Engineer: The target is an EthD domain-containing protein from Sphingomonadaceae.

Target sequence: MIRMLFCLHRLPSLSLEEFQTYWLETHAPLVARHAPTIGLALYRQHHRLDDPVLGGLLKGRLADQPFDGVAELGWNSEADLLGSGHDPARRTANRELFEDEQRFIDLPRSPIFFARSHTIVGG

Starting nanobody, numbered sequentially like the target: EVQLLESGGGEVQPGGSLRLSCAASGFTFSDYAMSWYRQAPGKQREWVSVISPGGDSRYAESVKGRFTISRDNAKNTLYLQMSSLRAEDTAVYYCAKMGQLSPYFHVDYWGQGTLVTVKP

Computed backbone of the complex, before any changes:
Amino acid sequence: MIRMLFCLHRLPSLSLEEFQTYWLETHAPLVARHAPTIGLALYRQHHRLDDPVLGGLLKGRLADQPFDGVAELGWNSEADLLGSGHDPARRTANRELFEDEQRFIDLPRSPIFFARSHTIVGG
Amino acid sequence: EVQLLESGGGEVQPGGSLRLSCAASGFTFSDYAMSWYRQAPGKQREWVSVISPGGDSRYAESVKGRFTISRDNAKNTLYLQMSSLRAEDTAVYYCAKMGQLSPYFHVDYWGQGTLVTVKP
């Protein structure tokens, strides 16, 4: 499976709660509706916890500002990722998803990369 | 206006070779990934190969080791060298300019296609 990680920063105008609510309750159903058309086999959202106790446990780590969340996307093949041929519905779906992302994601600050997953512990 | 003009199709015997070309215009060719797709009679159009702007390539399993995609950014031309051709390679072959709307991919523009026929 080809994995992509989309590391999100919210728009400056949104609280973390507003971002997370929109992402899960508005954007996620849109992704689910379009998943067959865009060849998407995996979609998982990792929401950053706003927890003073857990956040406090990380205080000794010298790290940059955390992302607000990470979307994990997966395609079973390059063919699914790049699209089957003559499918104008795919372009329309991609446009709708991109336009919706602009409503809550600070896209210039939200990097994307392809990944290979290795499970060392767990299952 | 984006134009993609394929050439080099024709009839060939099994085990034979052909080289397809695609002349591109109307966009900055060197900035975009390019692909070949094919459509056999009565089947859906399927991905064959992709080449990145920098020249790195990937292939569908059905053609790996037999087909080579390449590009000449100075000539705005995409190529597909096909060898060890089989009857199942008979199809219309399409040049495609790839597009992306973060994080999703699609074909932006198609060529007219060029027919490859592998005769028994």
């Amino acid at each position: 499976m080809i994995r992509m990680l989309f590391c999100l920063h919210r728009l400056p105008s949104l609280s973390l709660e507003e971002f997370q609510t929109y992402w899960l309750e508005t954007h996620a159903p849109l992704v689910a509706r379009h998943a067959p058309t865009i060849g998407l086999a995996l979609y998982r959202q990792h929401h950053r916890l706003d927890d003073p106790v857990l956040g406090g446990l990380l205080k000794g780590r010298l790290a940059d500002q955390p992302f607000d969340g990470v979307a994990e996307l997966g395609w079973n093949s390059e063919a699914d990722l790049l699209g089957s041929g003559h499918d104008p519905a795919r372009r329309t779906a991609n446009r709708e998803l991109f336009e919706d992302e602009q409503r809550f994601i600070d896209l210039p600050r939200s990097p994307i990369f392809f990944a290979r997953s290795h499970t060392i512990v767990g299952g | 206006e984006v134009q993609l003009l394929e050439s080099g199709g024709g009839e060939v015997q099994p085990g034979g070779s052909l080289r397809l070309s695609c002349a591109a215009s109307g966009f900055t060719f060197s900035d975009y990934a390019m692909s070949w797709y094919r459509q056999a009679p009565g089947k859906q159009r399927e991905w064959v190969s992709v080449i990145s702007p920098g020249g790195d390539s990937r292939y569908a399993e059905s053609v790996k080791g037999r087909f080579t995609i390449s590009r000449d950014n100075a000539k705005n031309t995409l190529y597909l060298q096909m060898s060890s051709l089989r009857a199942e390679d008979t199809a219309v072959y399409y040049c495609a300019k790839m597009g992306q709307l973060s994080p999703y991919f699609h074909v932006d523009y198609w060529g007219q296609g060029t027919l490859v026929t592998v005769k028994p």

Analyst: All structures and outcomes here are computed rather than measured, so real binding may differ.

Engineer: In the binder's CDR3, P103 rests against target M4, F6 and I112. What does P103I do?

Analyst: It scores far above the start and becomes the working design. I103 keeps those contacts and also reaches target L73, while neighboring S102 gains contact with target F98 and a hydrogen bond to target E101. Isoleucine probably fills this hydrophobic patch of strands better, and removing proline may also let the loop adjust.

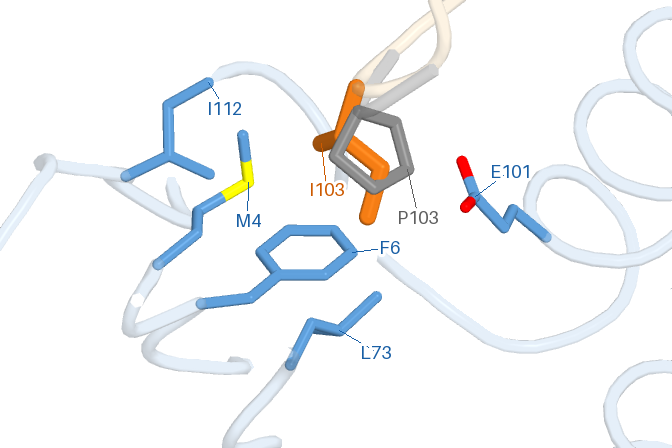
P103I is shown with target M4, F6, L73, E101 and I112, with the old side chain gray, the new one orange and the target blue. Throughout, dashed lines are the polar contacts of just the one model drawn; the text counts only contacts that most of the models share.

Engineer: Binder F105 lies against target L81, L82 and F114, with backbone hydrogen bonds to R90 and N94. What about changing it along with I103, in I103K+F105D?

Analyst: The pair is predicted to be strongly deleterious. K103 forms a salt bridge with target E101 but loses L73, and D105 pairs with target R91 but gives up the hydrophobic contacts. The salt bridges probably cannot repay the cost of putting charges in nonpolar sites.

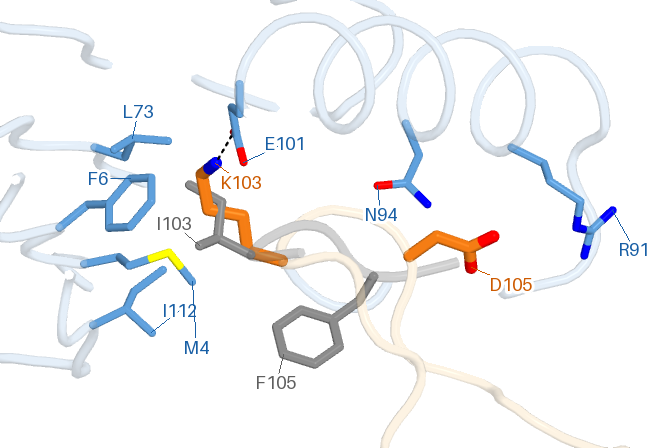
I103K+F105D is shown with target M4, F6, L73, R91 and E101.

Engineer: Binder Y104 touches target I38, L73, W75, N94 and L97. How does Y104N+F105M fare?

Analyst: It scores far below the working design. The binder cannot be placed reliably, so its new contacts are unknown. Losing adjacent aromatic rings plausibly removes much of the interface's core, though their effects cannot be separated.

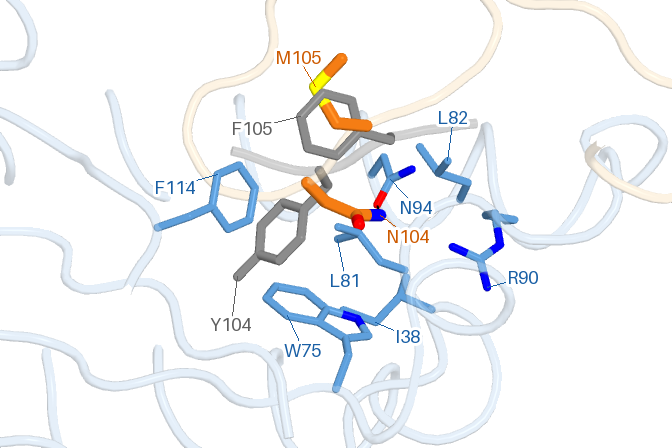
Y104N+F105M is shown with target I38, W75, L81, L82 and F114.

Engineer: Binder M98 meets target L82, and binder L101 lies along target N94, R95 and F98. What happens with M98I+L101Y?

Analyst: This is predicted to stabilize the complex, and both substitutions join the working design. I98 only grazes target L82, Y101 keeps leucine's partners, and binder F105 loses target F114. Tyrosine may cover the helix more broadly, but the contacts do not clearly explain the gain.

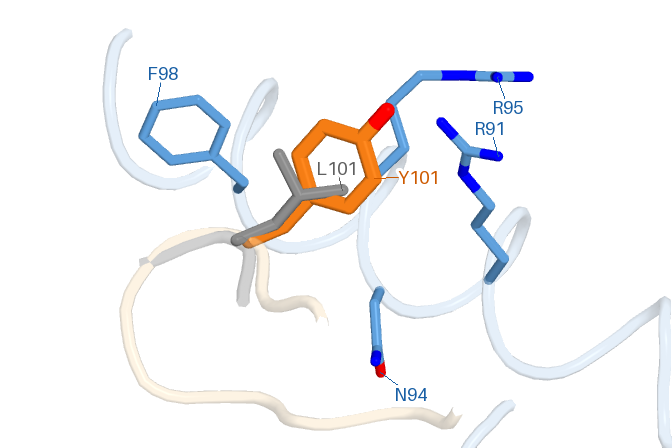
L101Y is shown beside target R91, N94, R95 and F98.

Engineer: Binder I98 has that light contact with target L82, while S102 touches target F98 and hydrogen-bonds to E101. And I98Q+S102G?

Analyst: It is predicted to be neutral, so the working design stays. Q98 and G102 hardly reach the target. Binder Y104 picks up a hydrogen bond to target E101 while leaving L73 and W75, so gains and losses may cancel.

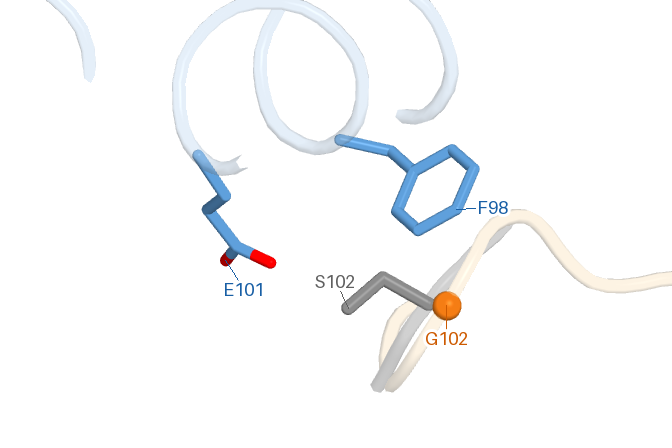
S102G is shown with target F98 and E101.

Engineer: What of S102I+F105R, replacing that serine and the phenylalanine on target L81 and L82?

Analyst: The prediction is a greatly destabilized complex, with no dependable binding geometry. Arginine probably suits the leucine patch poorly, in line with the aspartate variant, though I102 may share the blame.

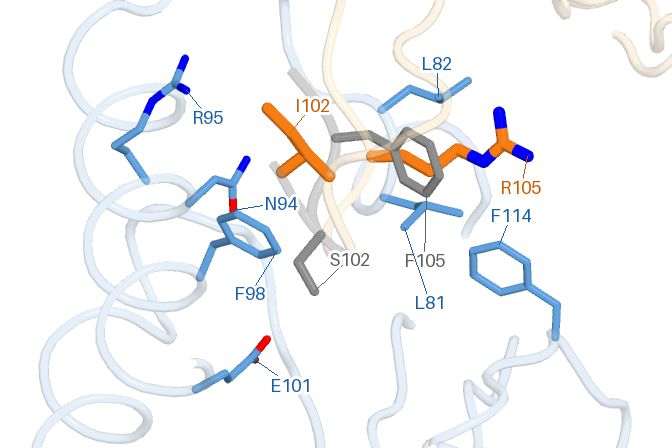
S102I+F105R is shown with target L81, L82, F98, E101 and F114.

Engineer: Binder Y101 covers target N94, R95 and F98, and H106 leans on target R90 and R91 while hydrogen-bonding to N94. How about Y101S+H106L?

Analyst: That variant scores far below the working design, and its placement is too uncertain to read contacts from. Serine offers little surface and leucine's side chain cannot hydrogen-bond, so either could loosen the hold on this helix.

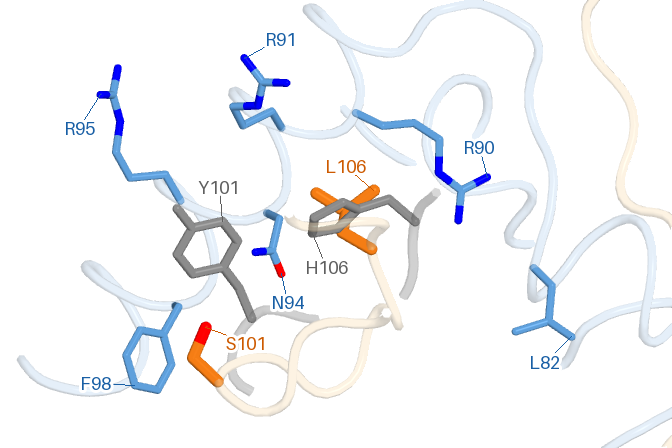
Y101S+H106L is shown with target R90, R91, N94, R95 and F98.

Engineer: P53 in the binder's CDR2 has no consistent target contact, and I98 just brushes target L82. What does P53K+I98M give?

Analyst: It is predicted to be deleterious. M98 regains fuller contact with target L82 and K53 finds no steady partner, so the contacts do not explain the drop. Either replaced residue might help shape the binder's loops.

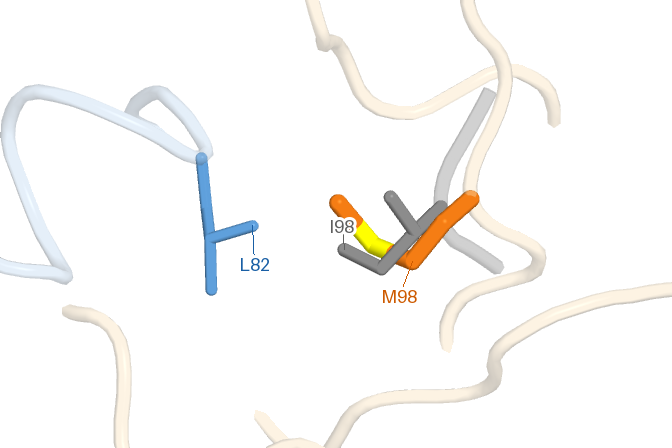
I98M is shown next to target L82.

Engineer: D31 in the binder's CDR1 also lacks a regular partner. Does D31S matter?

Analyst: It scores about level with the working design and is not kept. S31 likewise stays off the target, which probably accounts for the indifference.

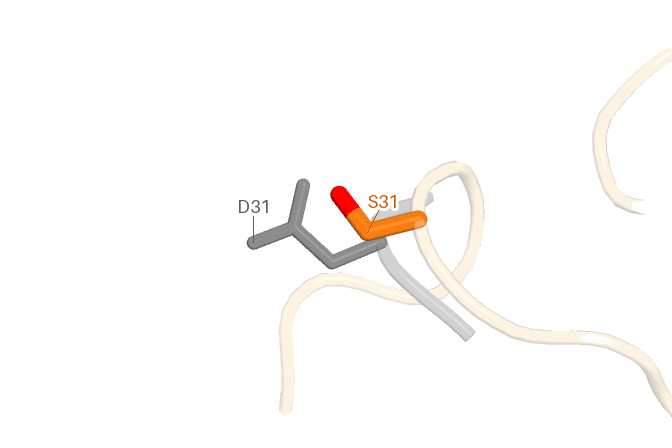
D31S is shown with no target residue near enough to draw.

Engineer: Binder D108 forms a salt bridge with target R91, which binder H106 also touches. What is expected of H106P+D108E?

Analyst: A large destabilization is predicted. P106 touches only target N94, without the hydrogen bond, and E108 has a backbone hydrogen bond to target R91 instead of the salt bridge. Those losses probably matter, and proline may also distort the loop.

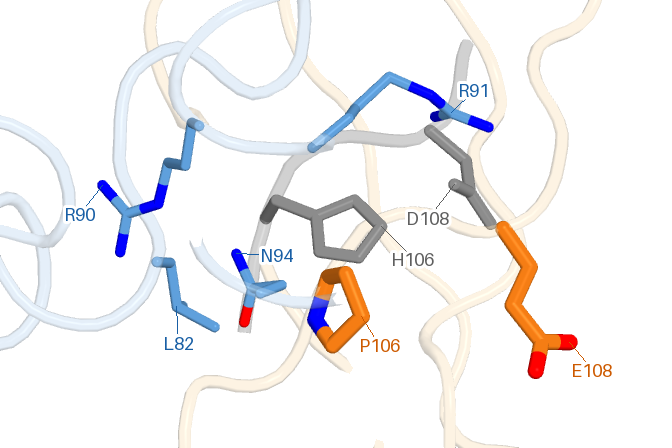
H106P+D108E is shown with target L82, R90, R91 and N94.

Engineer: In the binder's CDR2, V50 contacts target L82 and R58 contacts target E78. Where does V50L+R58N land?

Analyst: It scores below the working design. L50 still meets target L82 and N58 hydrogen-bonds to target E78, but binder R45 and Y104 lose target G85 and W75, respectively. The larger leucine may nudge the binder out of position, although neither substitution is isolated.

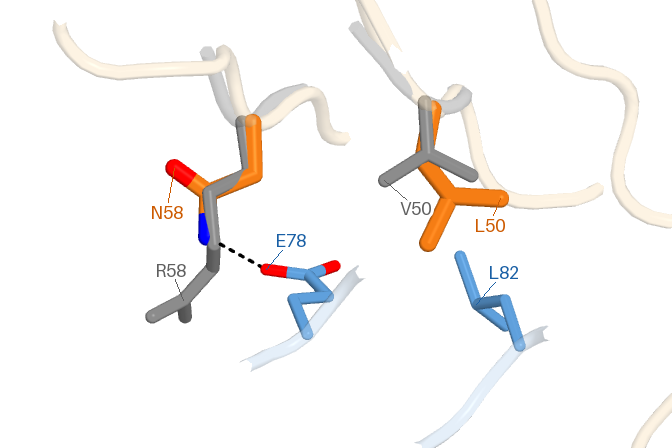
V50L+R58N is shown with target E78 and L82.

Engineer: Binder I103 sits on target M4, F6, L73 and I112, and F105 on target L81 and L82. What about I103M+F105Y?

Analyst: The combination is predicted to be deleterious. Both new residues keep the same partners, but Y104 between them trades target L73 and W75 for a hydrogen bond to E101. A similar shift occurs in the neutral I98Q+S102G variant, so the cause may instead be methionine's flexibility or the added hydroxyl near the leucines.

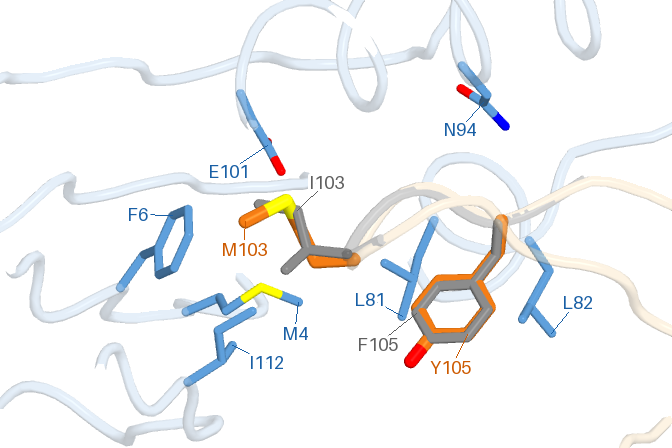
I103M+F105Y is shown with target M4, F6, L81, L82 and I112.

Engineer: Binder V107 only skims target L82 and G83. How does V107Q compare?

Analyst: It is predicted to destabilize the complex. Q107 hydrogen-bonds to the backbone of target L82 and G83 and lies against G83 and G85. However, binder framework residues R45 and W47 lose their packing against target G85 and L82, respectively. The new bonds may not repay that loss and the cost of taking an amide out of water.

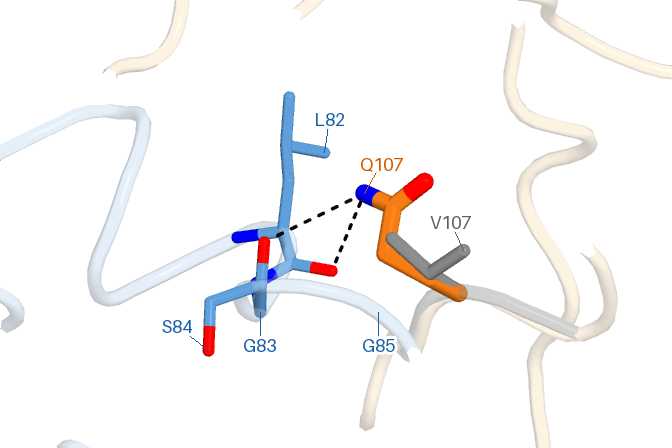
V107Q is shown with target L82, G83, S84 and G85.

Engineer: With binder V50 on target L82, and S102 on target F98 and E101, what does V50F+S102Y do?

Analyst: It scores far below the working design. F50 still contacts target L82, while Y102 spreads over target N94, R95 and F98 without the bond to E101. Binder I103 also loses target L73, suggesting that the added bulk keeps CDR3 from seating fully.

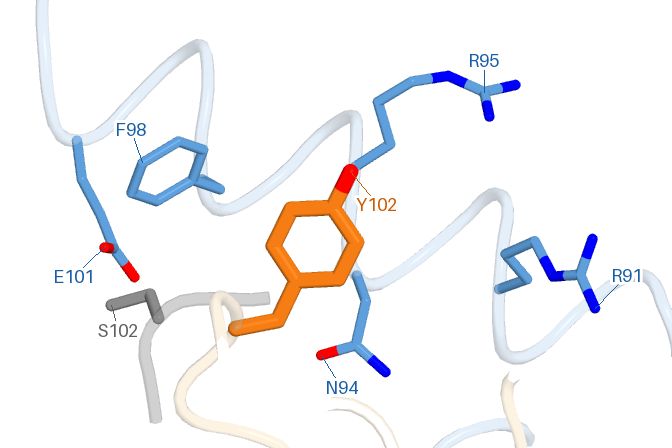
S102Y is shown with target R91, N94, R95, F98 and E101.

Engineer: Binder R58 rests on target E78, and V107 is at the edge of target L82 and G83. And R58N+V107Y?

Analyst: This is predicted to be beneficial, and both enter the working design. N58 hydrogen-bonds to target E78. Y107 lies on target G83 and G85 and bonds to the G83 backbone, while binder Y37 and R45 gain hydrogen bonds to target H86. Glycines leave backbone exposed, which may suit a flat ring better than glutamine. Since R58N also appears in a lower-scoring variant, its own contribution is uncertain.

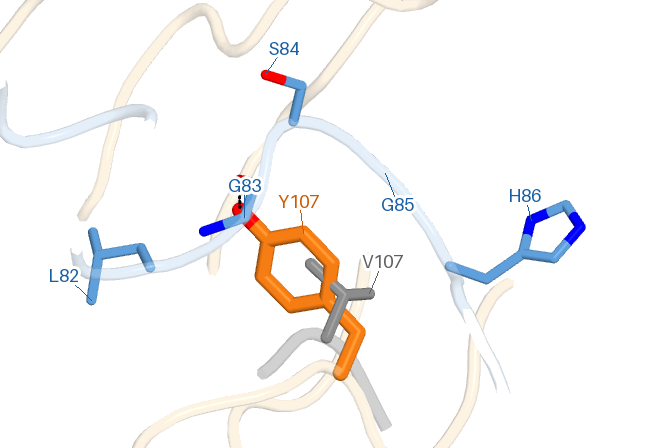
V107Y is shown with target L82, G83, S84, G85 and H86.

Engineer: Which design comes out best overall?

Analyst: The one carrying R58N+M98I+L101Y+P103I+V107Y, which scores far above the start and has a confidently predicted interface.

Final sequence: EVQLLESGGGEVQPGGSLRLSCAASGFTFSDYAMSWYRQAPGKQREWVSVISPGGDSNYAESVKGRFTISRDNAKNTLYLQMSSLRAEDTAVYYCAKIGQYSIYFHYDYWGQGTLVTVKP

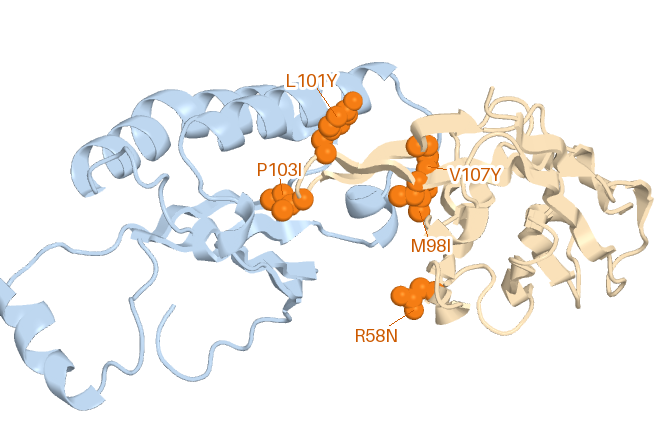
The final complex is shown with the target pale blue, the binder pale orange and the side chains that differ from the start as orange spheres.

Engineer: What does this target want from a binder?

Analyst: The predictions favor a hydrophobic CDR3 core: I103 on the target's strand residues M4, F6, L73 and I112, Y104 by target I38, W75 and L97, and F105 on target L81 and L82. Among the gains, only that of I103 is isolated.

Around this core, they favor binder Y101, a small residue at 102 and a hydrogen-bonding H106 along the target helix from R90 to E101. The best design also sets an aromatic Y107 against the target's G83 to H86 loop, helped by framework Y37 and R45. Binder W47, a compact V50 and I98 surround target L82, and N58 bonds to target E78.

The predictions disfavor variants that put charges at binder 103 or 105, remove the rings at 104 and 105, replace H106 or enlarge V50, though all of that evidence comes from paired substitutions. An extra hydrogen bond or salt bridge is not expected to help reliably when it costs existing packing.